Side-chain variants of a minibinder against a DUF5615 domain-containing protein

The target is a bacterial DUF5615 domain-containing protein, and the sequence used here may represent one domain of it. The binding site spans several loops and adjoining helices, with aromatic residues and prolines lying among polar and charged side chains. The binder is a 71-residue miniprotein that meets this site with two helices and an N-terminal loop.

Target sequence: MARLYANENFPFPVVVALRKLGHDVLTSQDAGNAGRAVPDEEVLKFAIAQGRILLTINRKHFIKLHRVSAKHAGIIVCTYDPDFVGQANRIAVFLQTHAPLDNELIRINRPV

Starting binder sequence: SPSRYMDPDAKVTLADYRRFLAQYAEFAKTASPGEKPLIRRQVSWYGEGARASGEDPDAVRALLRDFFRSQ

This is the structural model for those sequences.
């Protein structure tokens, strides 16, 4: 079981699939941050304050933030993937074998 | 805002967008009233991704319109 924070554009069906697999996923909607154009720096700060792994498909900006400071509870950057169930399963399998992710940025890509 | 936009290296085909919309439509059958605004934002955001990927804007708009009419 991992504690995750999904940013605003992370697909909600993947969040629900991760919750069904036993993960504690907080969304930007749950936190009252959705629809507010929250800067990526503040998204990461919120995840850090919550002790949560940040889950995002906006990988370019968060890779840049990680390079500035790796001090966080983990960042999972995913590519765009229309297979929501497959994406959730790949995230869950990774978490089973590699958590905790403190100070790490991990890429989970759409299969070729 | 940067947090609201798709990674510019991501490509969203029209076929991908149809697949997303079908999954969101199925999910929406049991969505709470509080979840409906989130679903609306996300299906619109993926449409923006498809247009940015070079897909026909009229085709994207028609798919999004059909999605909202089915809700």
């Amino acid at each position: 079981m991992a504690r995750l924070y999904a940013n605003e554009n992370f697909p909600f069906p993947v969040v629900v699939a991760l919750r069904k697999l036993g993960h504690d996923v907080l969304t930007s909607q749950d936190a009252g941050n959705a629809g507010r154009a929250v800067p990526d720096e503040e998204v990461l700060k919120f995840a850090i304050a919550q002790g949560r792994i940040l889950l995002t498909i906006n990988r370019k900006h968060f890779i840049k933030l990680h390079r500035v400071s790796a001090k966080h509870a983990g960042i999972i950057v995913c590519t765009y993937d229309p297979d929501f169930v497959g994406q959730a399963n790949r995230i869950a399998v990774f978490l089973q074998t590699h958590a905790p992710l403190d100070n790490e940025l991990i890429r989970i890509n759409r299969p070729v | 805002s940067p947090s609201r936009y798709m990674d510019p290296d991501a490509k969203v085909t029209l076929a991908d967008y149809r697949r997303f919309l079908a999954q969101y439509a199925e999910f929406a059958k049991t969505a709470s009233p509080g979840e409906k605004p989130l679903i609306r934002r996300q299906v619109s955001w993926y449409g923006e991704g498809a247009r940015a990927s070079g897909e026909d804007p009229d085709a994207v708009r028609a798919l999004l319109r059909d999605f909202f009419r089915s809700q």

All structures and binding changes are computed from modelled interfaces rather than measured. Each variant is made from, and compared with, the template, meaning the best design up to that point.

Gln42→Asn, in helix 2 of the starting binder, is predicted to weaken binding. The glutamine hydrogen-bonds to the target backbone at Glu8, Phe10 and Phe12 and rests against Pro11. Asparagine keeps all of these except the bond to Glu8. Its amide sits on a side chain one methylene shorter, which probably limits its reach along this stretch of backbone. Gln42 is retained.

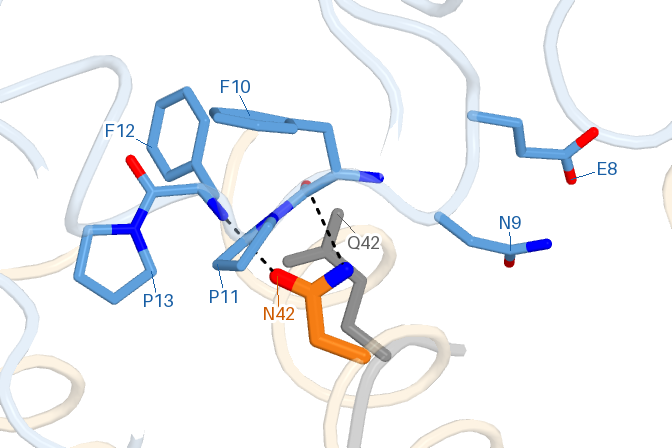
Gln42→Asn beside target residues Glu8 to Pro13, with the old side chain in gray, the new one in orange and target residues in blue. Each close-up shows one of several predicted models, with close polar atoms joined by dashes; the text counts only contacts that most of the models share.

Val12→Thr, in the binder's N-terminal loop, leaves predicted binding about the same. Both side chains lie against target Tyr80. Threonine has nearly the same branched shape as valine, and its hydroxyl appears to be tolerated without adding anything. The template keeps valine.

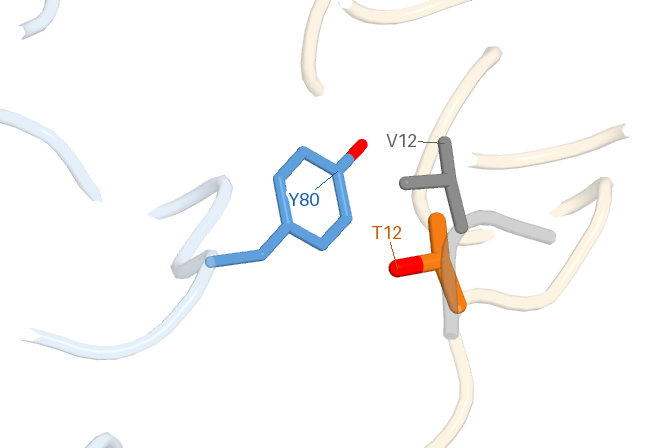
Val12→Thr shown with target Tyr80.

Little change in binding is predicted for Arg4→Leu, earlier in the same loop. The arginine forms a salt bridge with target Glu8 and touches Ala37, whereas leucine has no lasting contact with the target. The ion pair therefore seems to contribute little, as is common where water competes for the charges. The mutation is not carried forward.

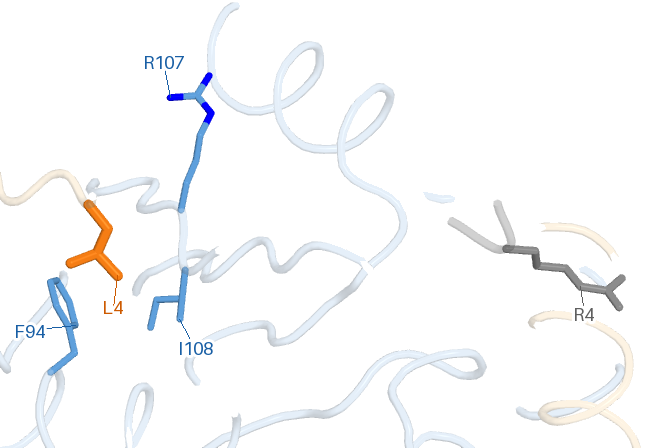
Arg4→Leu, with the old binder overlaid on the new pose and target Phe94, Arg107 and Ile108 drawn.

In helix 1, Gln23→Leu is predicted to weaken binding. The binder's glutamine both hydrogen-bonds to the backbone of target Pro82 and sits against Phe84. Leucine preserves the contact with the ring but has no polar group for the backbone, and its greater hydrophobicity apparently does not compensate. Gln23 stays.

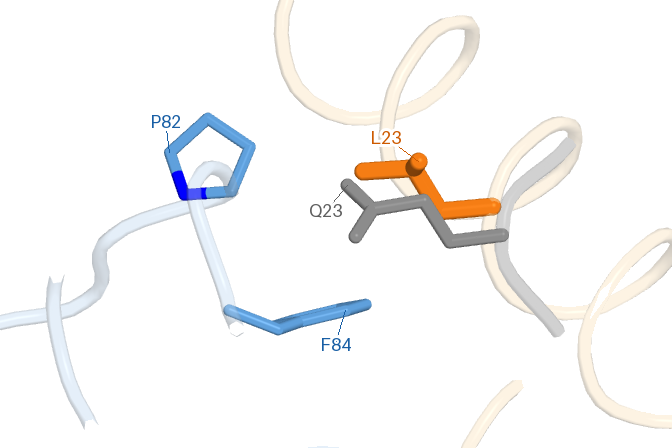
Gln23→Leu next to target Pro82 and Phe84.

The loop mutation Asp7→Met has no clear effect on predicted binding. Aspartate lies against target Arg59 and forms a salt bridge with it. The uncharged methionine finds no consistent partner, and the binder shifts on the target. This suggests that the charge pair is dispensable, and the template is unchanged.

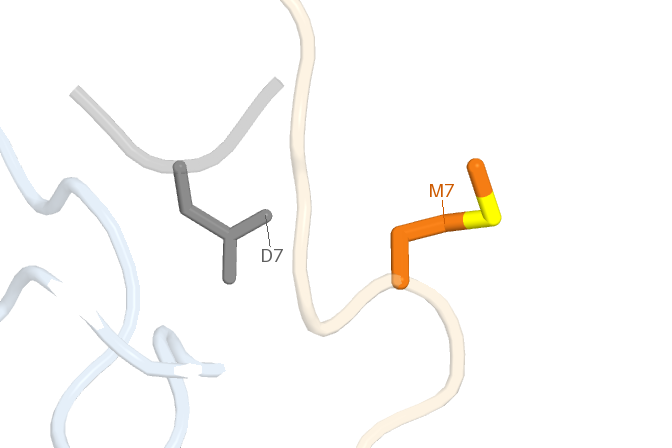
Asp7→Met, with the old binder overlaid on the new pose and no target residue near enough to draw.

Tyr24→Phe, in helix 1, is predicted to strengthen binding. The ring contacts target Pro13 and Phe84 with or without its hydroxyl. Elsewhere, binder Trp45 gains contact with target Tyr80, while binder Asp7 and Asp16 lose their packing against target Arg59 and Tyr80, respectively. A less polar ring may suit its two nonpolar neighbours in this particular template, but the direct contacts do not explain the gain. This variant becomes the template.

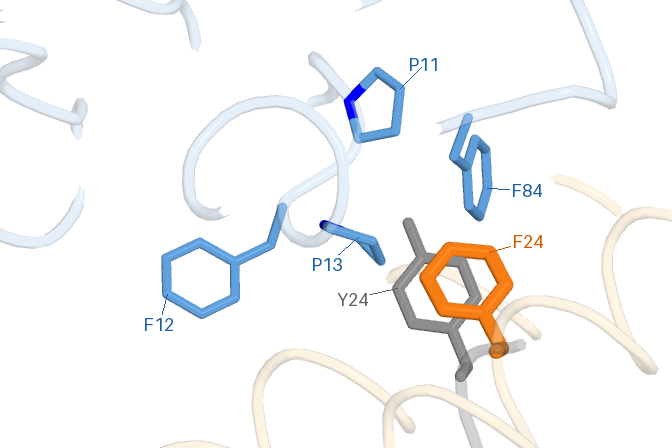
Tyr24→Phe among target Pro11, Phe12, Pro13 and Phe84.

Gln42→Arg is predicted to weaken binding sharply. In the current template, the binder's glutamine hydrogen-bonds to the backbone of target Phe10 and Phe12 and touches Pro11. The arginine variant cannot be placed reliably on the target, so its contacts are unknown. Arginine is longer and charged, and its side chain donates hydrogen bonds without accepting them, which plausibly makes it a poor substitute for an amide facing backbone. The template keeps Gln42.

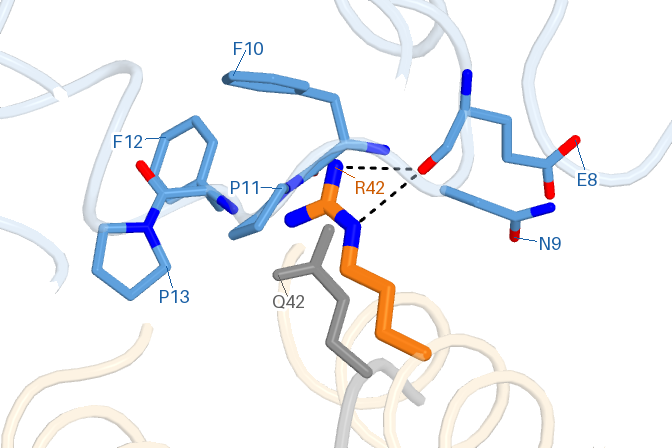
Gln42→Arg with the target segment from Glu8 to Pro13.

With Gln23→His, binding is predicted to weaken. Histidine keeps both the hydrogen bond to the backbone of target Pro82 and the contact with Phe84, so no lost interaction accounts for the result. Taken with the leucine variant, it suggests that the flexible glutamine amide fits here in a way that neither a rigid polar ring nor a nonpolar chain reproduces. The mutation is set aside.

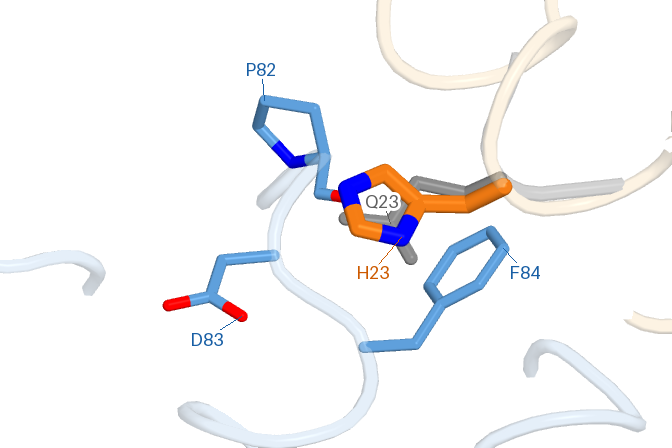
Gln23→His alongside target Pro82, Asp83 and Phe84.

Arg19→Met, in helix 1 of the binder, is predicted to be roughly neutral for binding. The arginine rests on target Pro82 but lies near the like charge of target Arg110. Methionine keeps the proline contact and removes that charge. The binder also repositions, bringing its Asp7 and Pro8 against target Arg59 and Lys60. Any relief of repulsion seems too small to matter, and arginine remains.

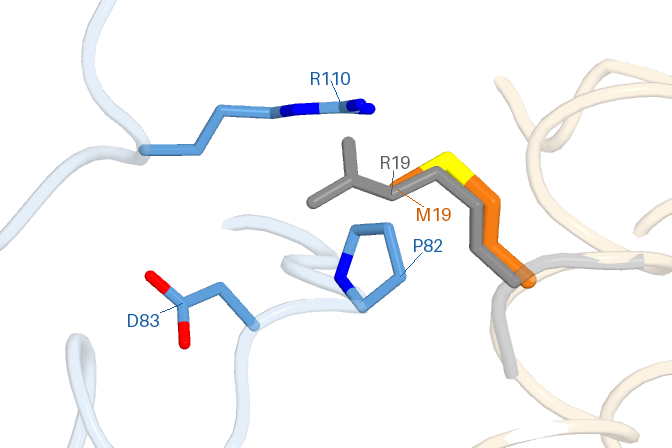
Binder mutation Arg19→Met near target Pro82, Asp83 and Arg110.

Predicted binding holds steady with Trp45→Ser in helix 2. The tryptophan spreads over target Asn9, Ile57 and Tyr80, whereas serine makes only a hydrogen bond to Asn9. Binder Asp7 also regains its packing against target Arg59. Either these interactions offset the loss of the large ring, or the ring contributes less than its size implies. Trp45 stays in the template.

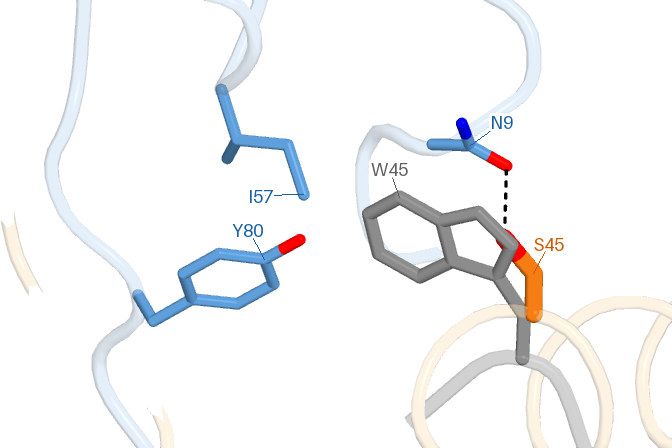
Trp45→Ser with target Asn9, Ile57 and Tyr80.

For Gln42→Tyr, a large weakening of binding is predicted. Tyrosine still hydrogen-bonds to the backbone of target Phe10 and touches Pro11, but at Phe12 simple packing replaces the glutamine's backbone bond. A bulky ring with a single hydroxyl probably cannot match the bonding geometry of the amide. Together with asparagine and arginine, this points to a need for both the length and the end group of glutamine, which is retained.

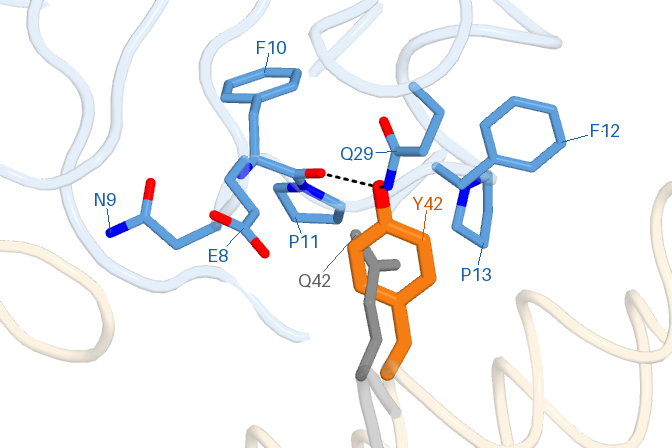
Gln42→Tyr beside target residues Glu8 to Pro13 and Gln29.

Ser3→Thr makes no appreciable difference to predicted binding. Although this binder loop residue hydrogen-bonds to the target in the starting design, it has no persistent contact in the current template, and threonine has none either. The added methyl group apparently has nothing to act on, and the mutation is not kept.

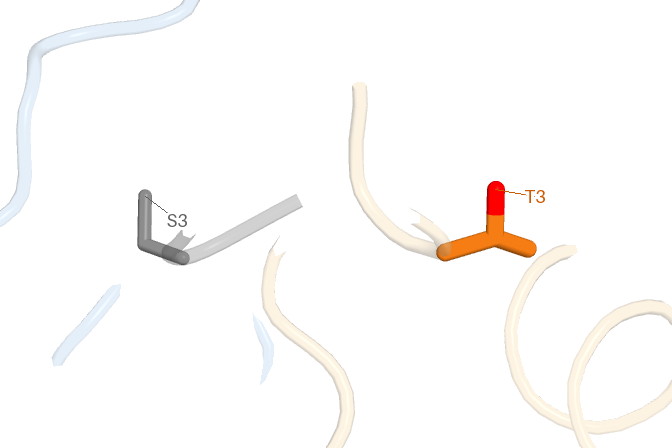
Ser3→Thr, with the old binder superimposed on the new pose and no target residue within drawing range.

Phe27→Val, in helix 1, is predicted to strengthen binding. Valine touches the same nonpolar patch as phenylalanine, formed by target Phe12, Pro13 and Val16, but the binder settles differently. Binder Asp16 exchanges its salt bridge with target Arg110 for a hydrogen bond to Tyr80. Binder Arg19 leaves the vicinity of target Arg110 and forms a salt bridge with Asp83. The smaller side chain may let the whole helix seat more favorably while still covering the patch. The template now carries Tyr24→Phe + Phe27→Val.

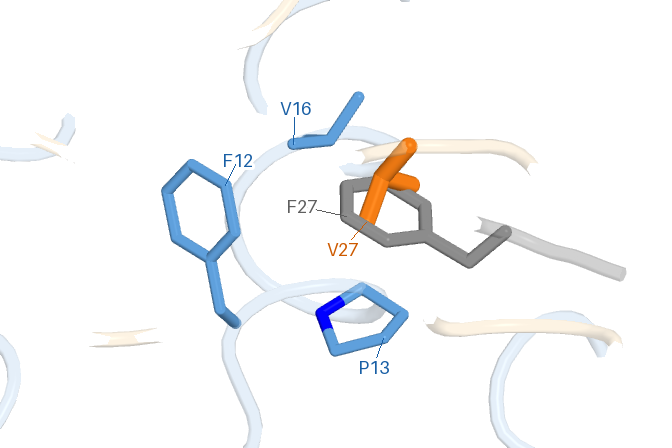
Phe27→Val facing target Phe12, Pro13 and Val16.

The reversion Phe24→Tyr leaves predicted binding essentially level. Either ring lies against target Pro13 and Phe84, and in the tyrosine variant binder Tyr46 gains contact with target Tyr80. The earlier advantage of phenylalanine thus appears to depend on context, perhaps because the pose adopted with Val27 accommodates the hydroxyl more easily. Phe24 remains in the template.

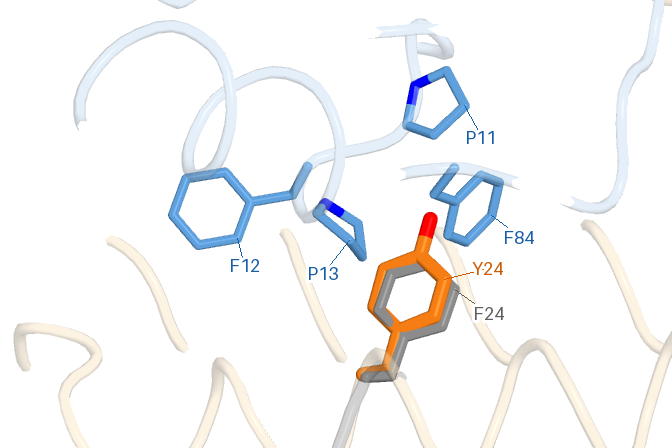
Phe24→Tyr among target Pro11, Phe12, Pro13 and Phe84.

Binding is predicted to strengthen with Phe20→Ile, also in helix 1. Isoleucine contacts target Tyr80, Pro82 and Phe84, just as phenylalanine does. On helix 2, binder Tyr46 comes against target Tyr80, while binder Gln42 loses its packing with target Pro11. Since position 20 keeps its partners, the cause is uncertain, but a compact branched side chain may fit among these rings better than another ring does. Ile20 joins Phe24 and Val27 in the template.

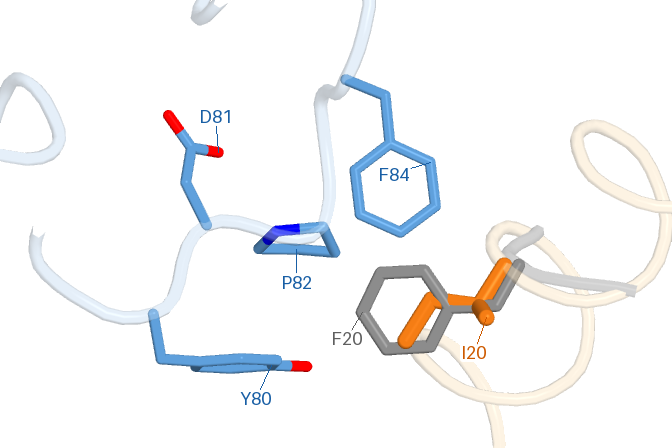
Phe20→Ile with target Tyr80, Asp81, Pro82 and Phe84.

Arg19→Tyr is predicted neither to strengthen nor to weaken binding noticeably. The binder's arginine now touches target Asp83 and forms a salt bridge with it. Tyrosine gives up the charge pair and lies across Pro82 and Asp83. As with methionine earlier, the result suggests that this position tolerates varied chemistry and does not depend on a positive charge. The template is unchanged.

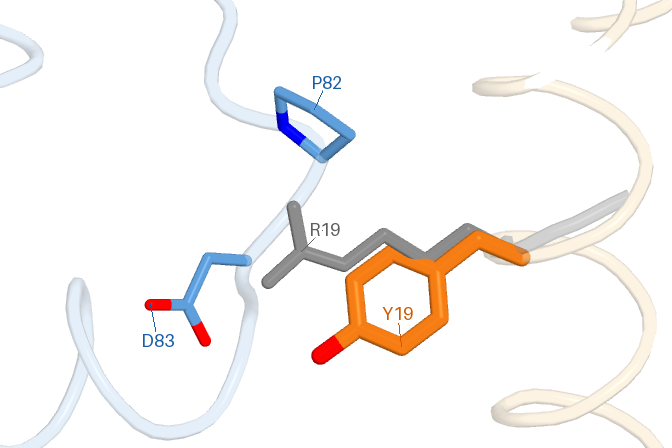
Binder mutation Arg19→Tyr next to target Pro82 and Asp83.

In helix 2, Leu38→Ile gives about the same predicted binding as the template. Both isomers contact target Phe12 and Gln29. Around them, binder Gln42 regains contact with target Pro11, binder Val27 loses contact with target Phe12, and binder Glu35 no longer sits near the like charge of target Asp30. These adjustments may cancel or simply be minor. Leucine is kept.

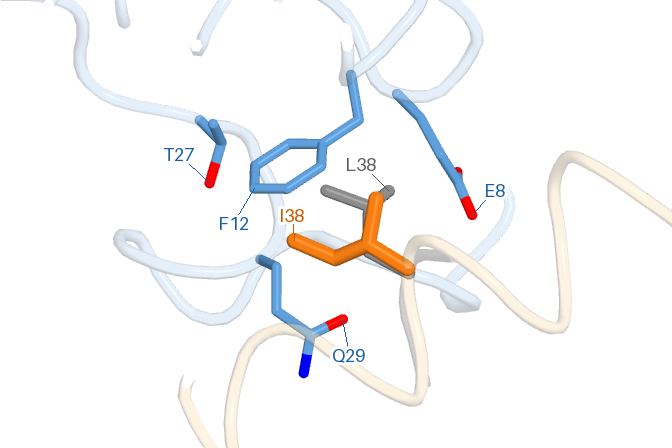
Leu38→Ile with target Glu8, Phe12, Thr27 and Gln29.

Val27→Trp is predicted to weaken binding. Tryptophan reaches the same target residues as valine, namely Phe12, Pro13 and Val16. However, binder Glu35 loses its salt bridge with target Arg19, along with its proximity to Asp30, and binder Ile39 loses contact with target Phe12. The bulky ring may hold this end of helix 2 away from the target, which is consistent with valine also outranking phenylalanine here. Val27 is retained.

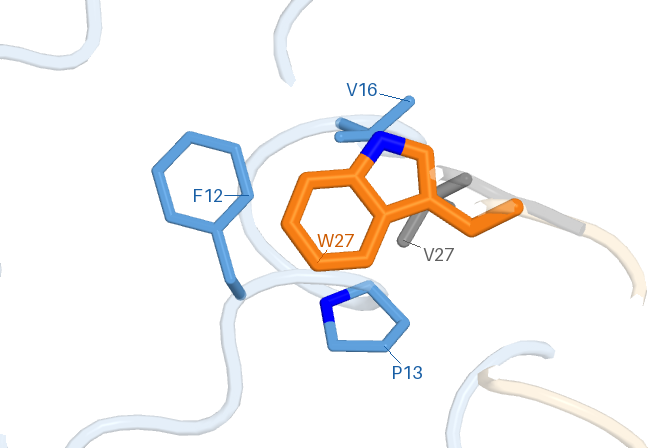
Val27→Trp facing target Phe12, Pro13 and Val16.

The best design overall carries Phe20→Ile + Tyr24→Phe + Phe27→Val, all on one face of helix 1. It is predicted to bind far more strongly than the starting design, and its interface is modelled with confidence.

Final binder sequence: SPSRYMDPDAKVTLADYRRILAQFAEVAKTASPGEKPLIRRQVSWYGEGARASGEDPDAVRALLRDFFRSQ

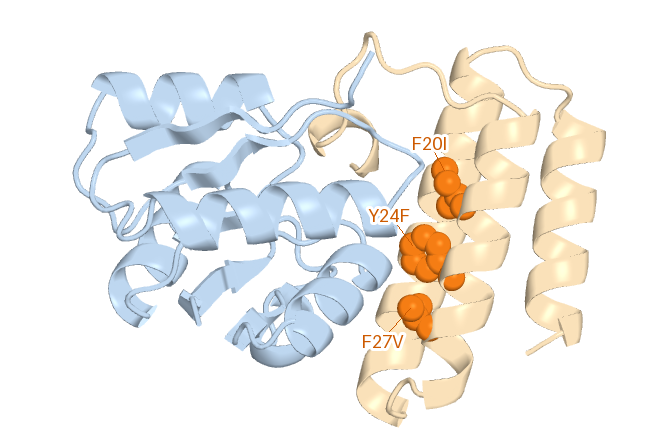
The final complex, with the target in pale blue, the binder in pale orange and the side chains that differ from the start as orange spheres.

Against this target, the predictions favor a nonpolar face of moderate bulk on helix 1. Binder position 20 does better with isoleucine than phenylalanine against target Tyr80, Pro82 and Phe84, and position 27 does better with valine than phenylalanine or tryptophan against target Phe12, Pro13 and Val16. Between them, position 24 places a ring on target Pro13 and Phe84, with phenylalanine matching or exceeding tyrosine depending on the template.

The predictions also favor two glutamines that engage the target's backbone. In the final design, binder Gln42 hydrogen-bonds to target Glu8, Phe10 and Phe12, and binder Gln23 to target Pro82 and Phe84. By contrast, the mutations tested at binder positions 3, 4, 7, 12, 19, 38 and 45 make little predicted difference, even where they remove a salt bridge. The favored binder therefore keeps compact, branched hydrophobic residues at 20 and 27, avoids large aromatic rings at those two positions, and avoids replacing either glutamine, above all with a long or bulky side chain at 42.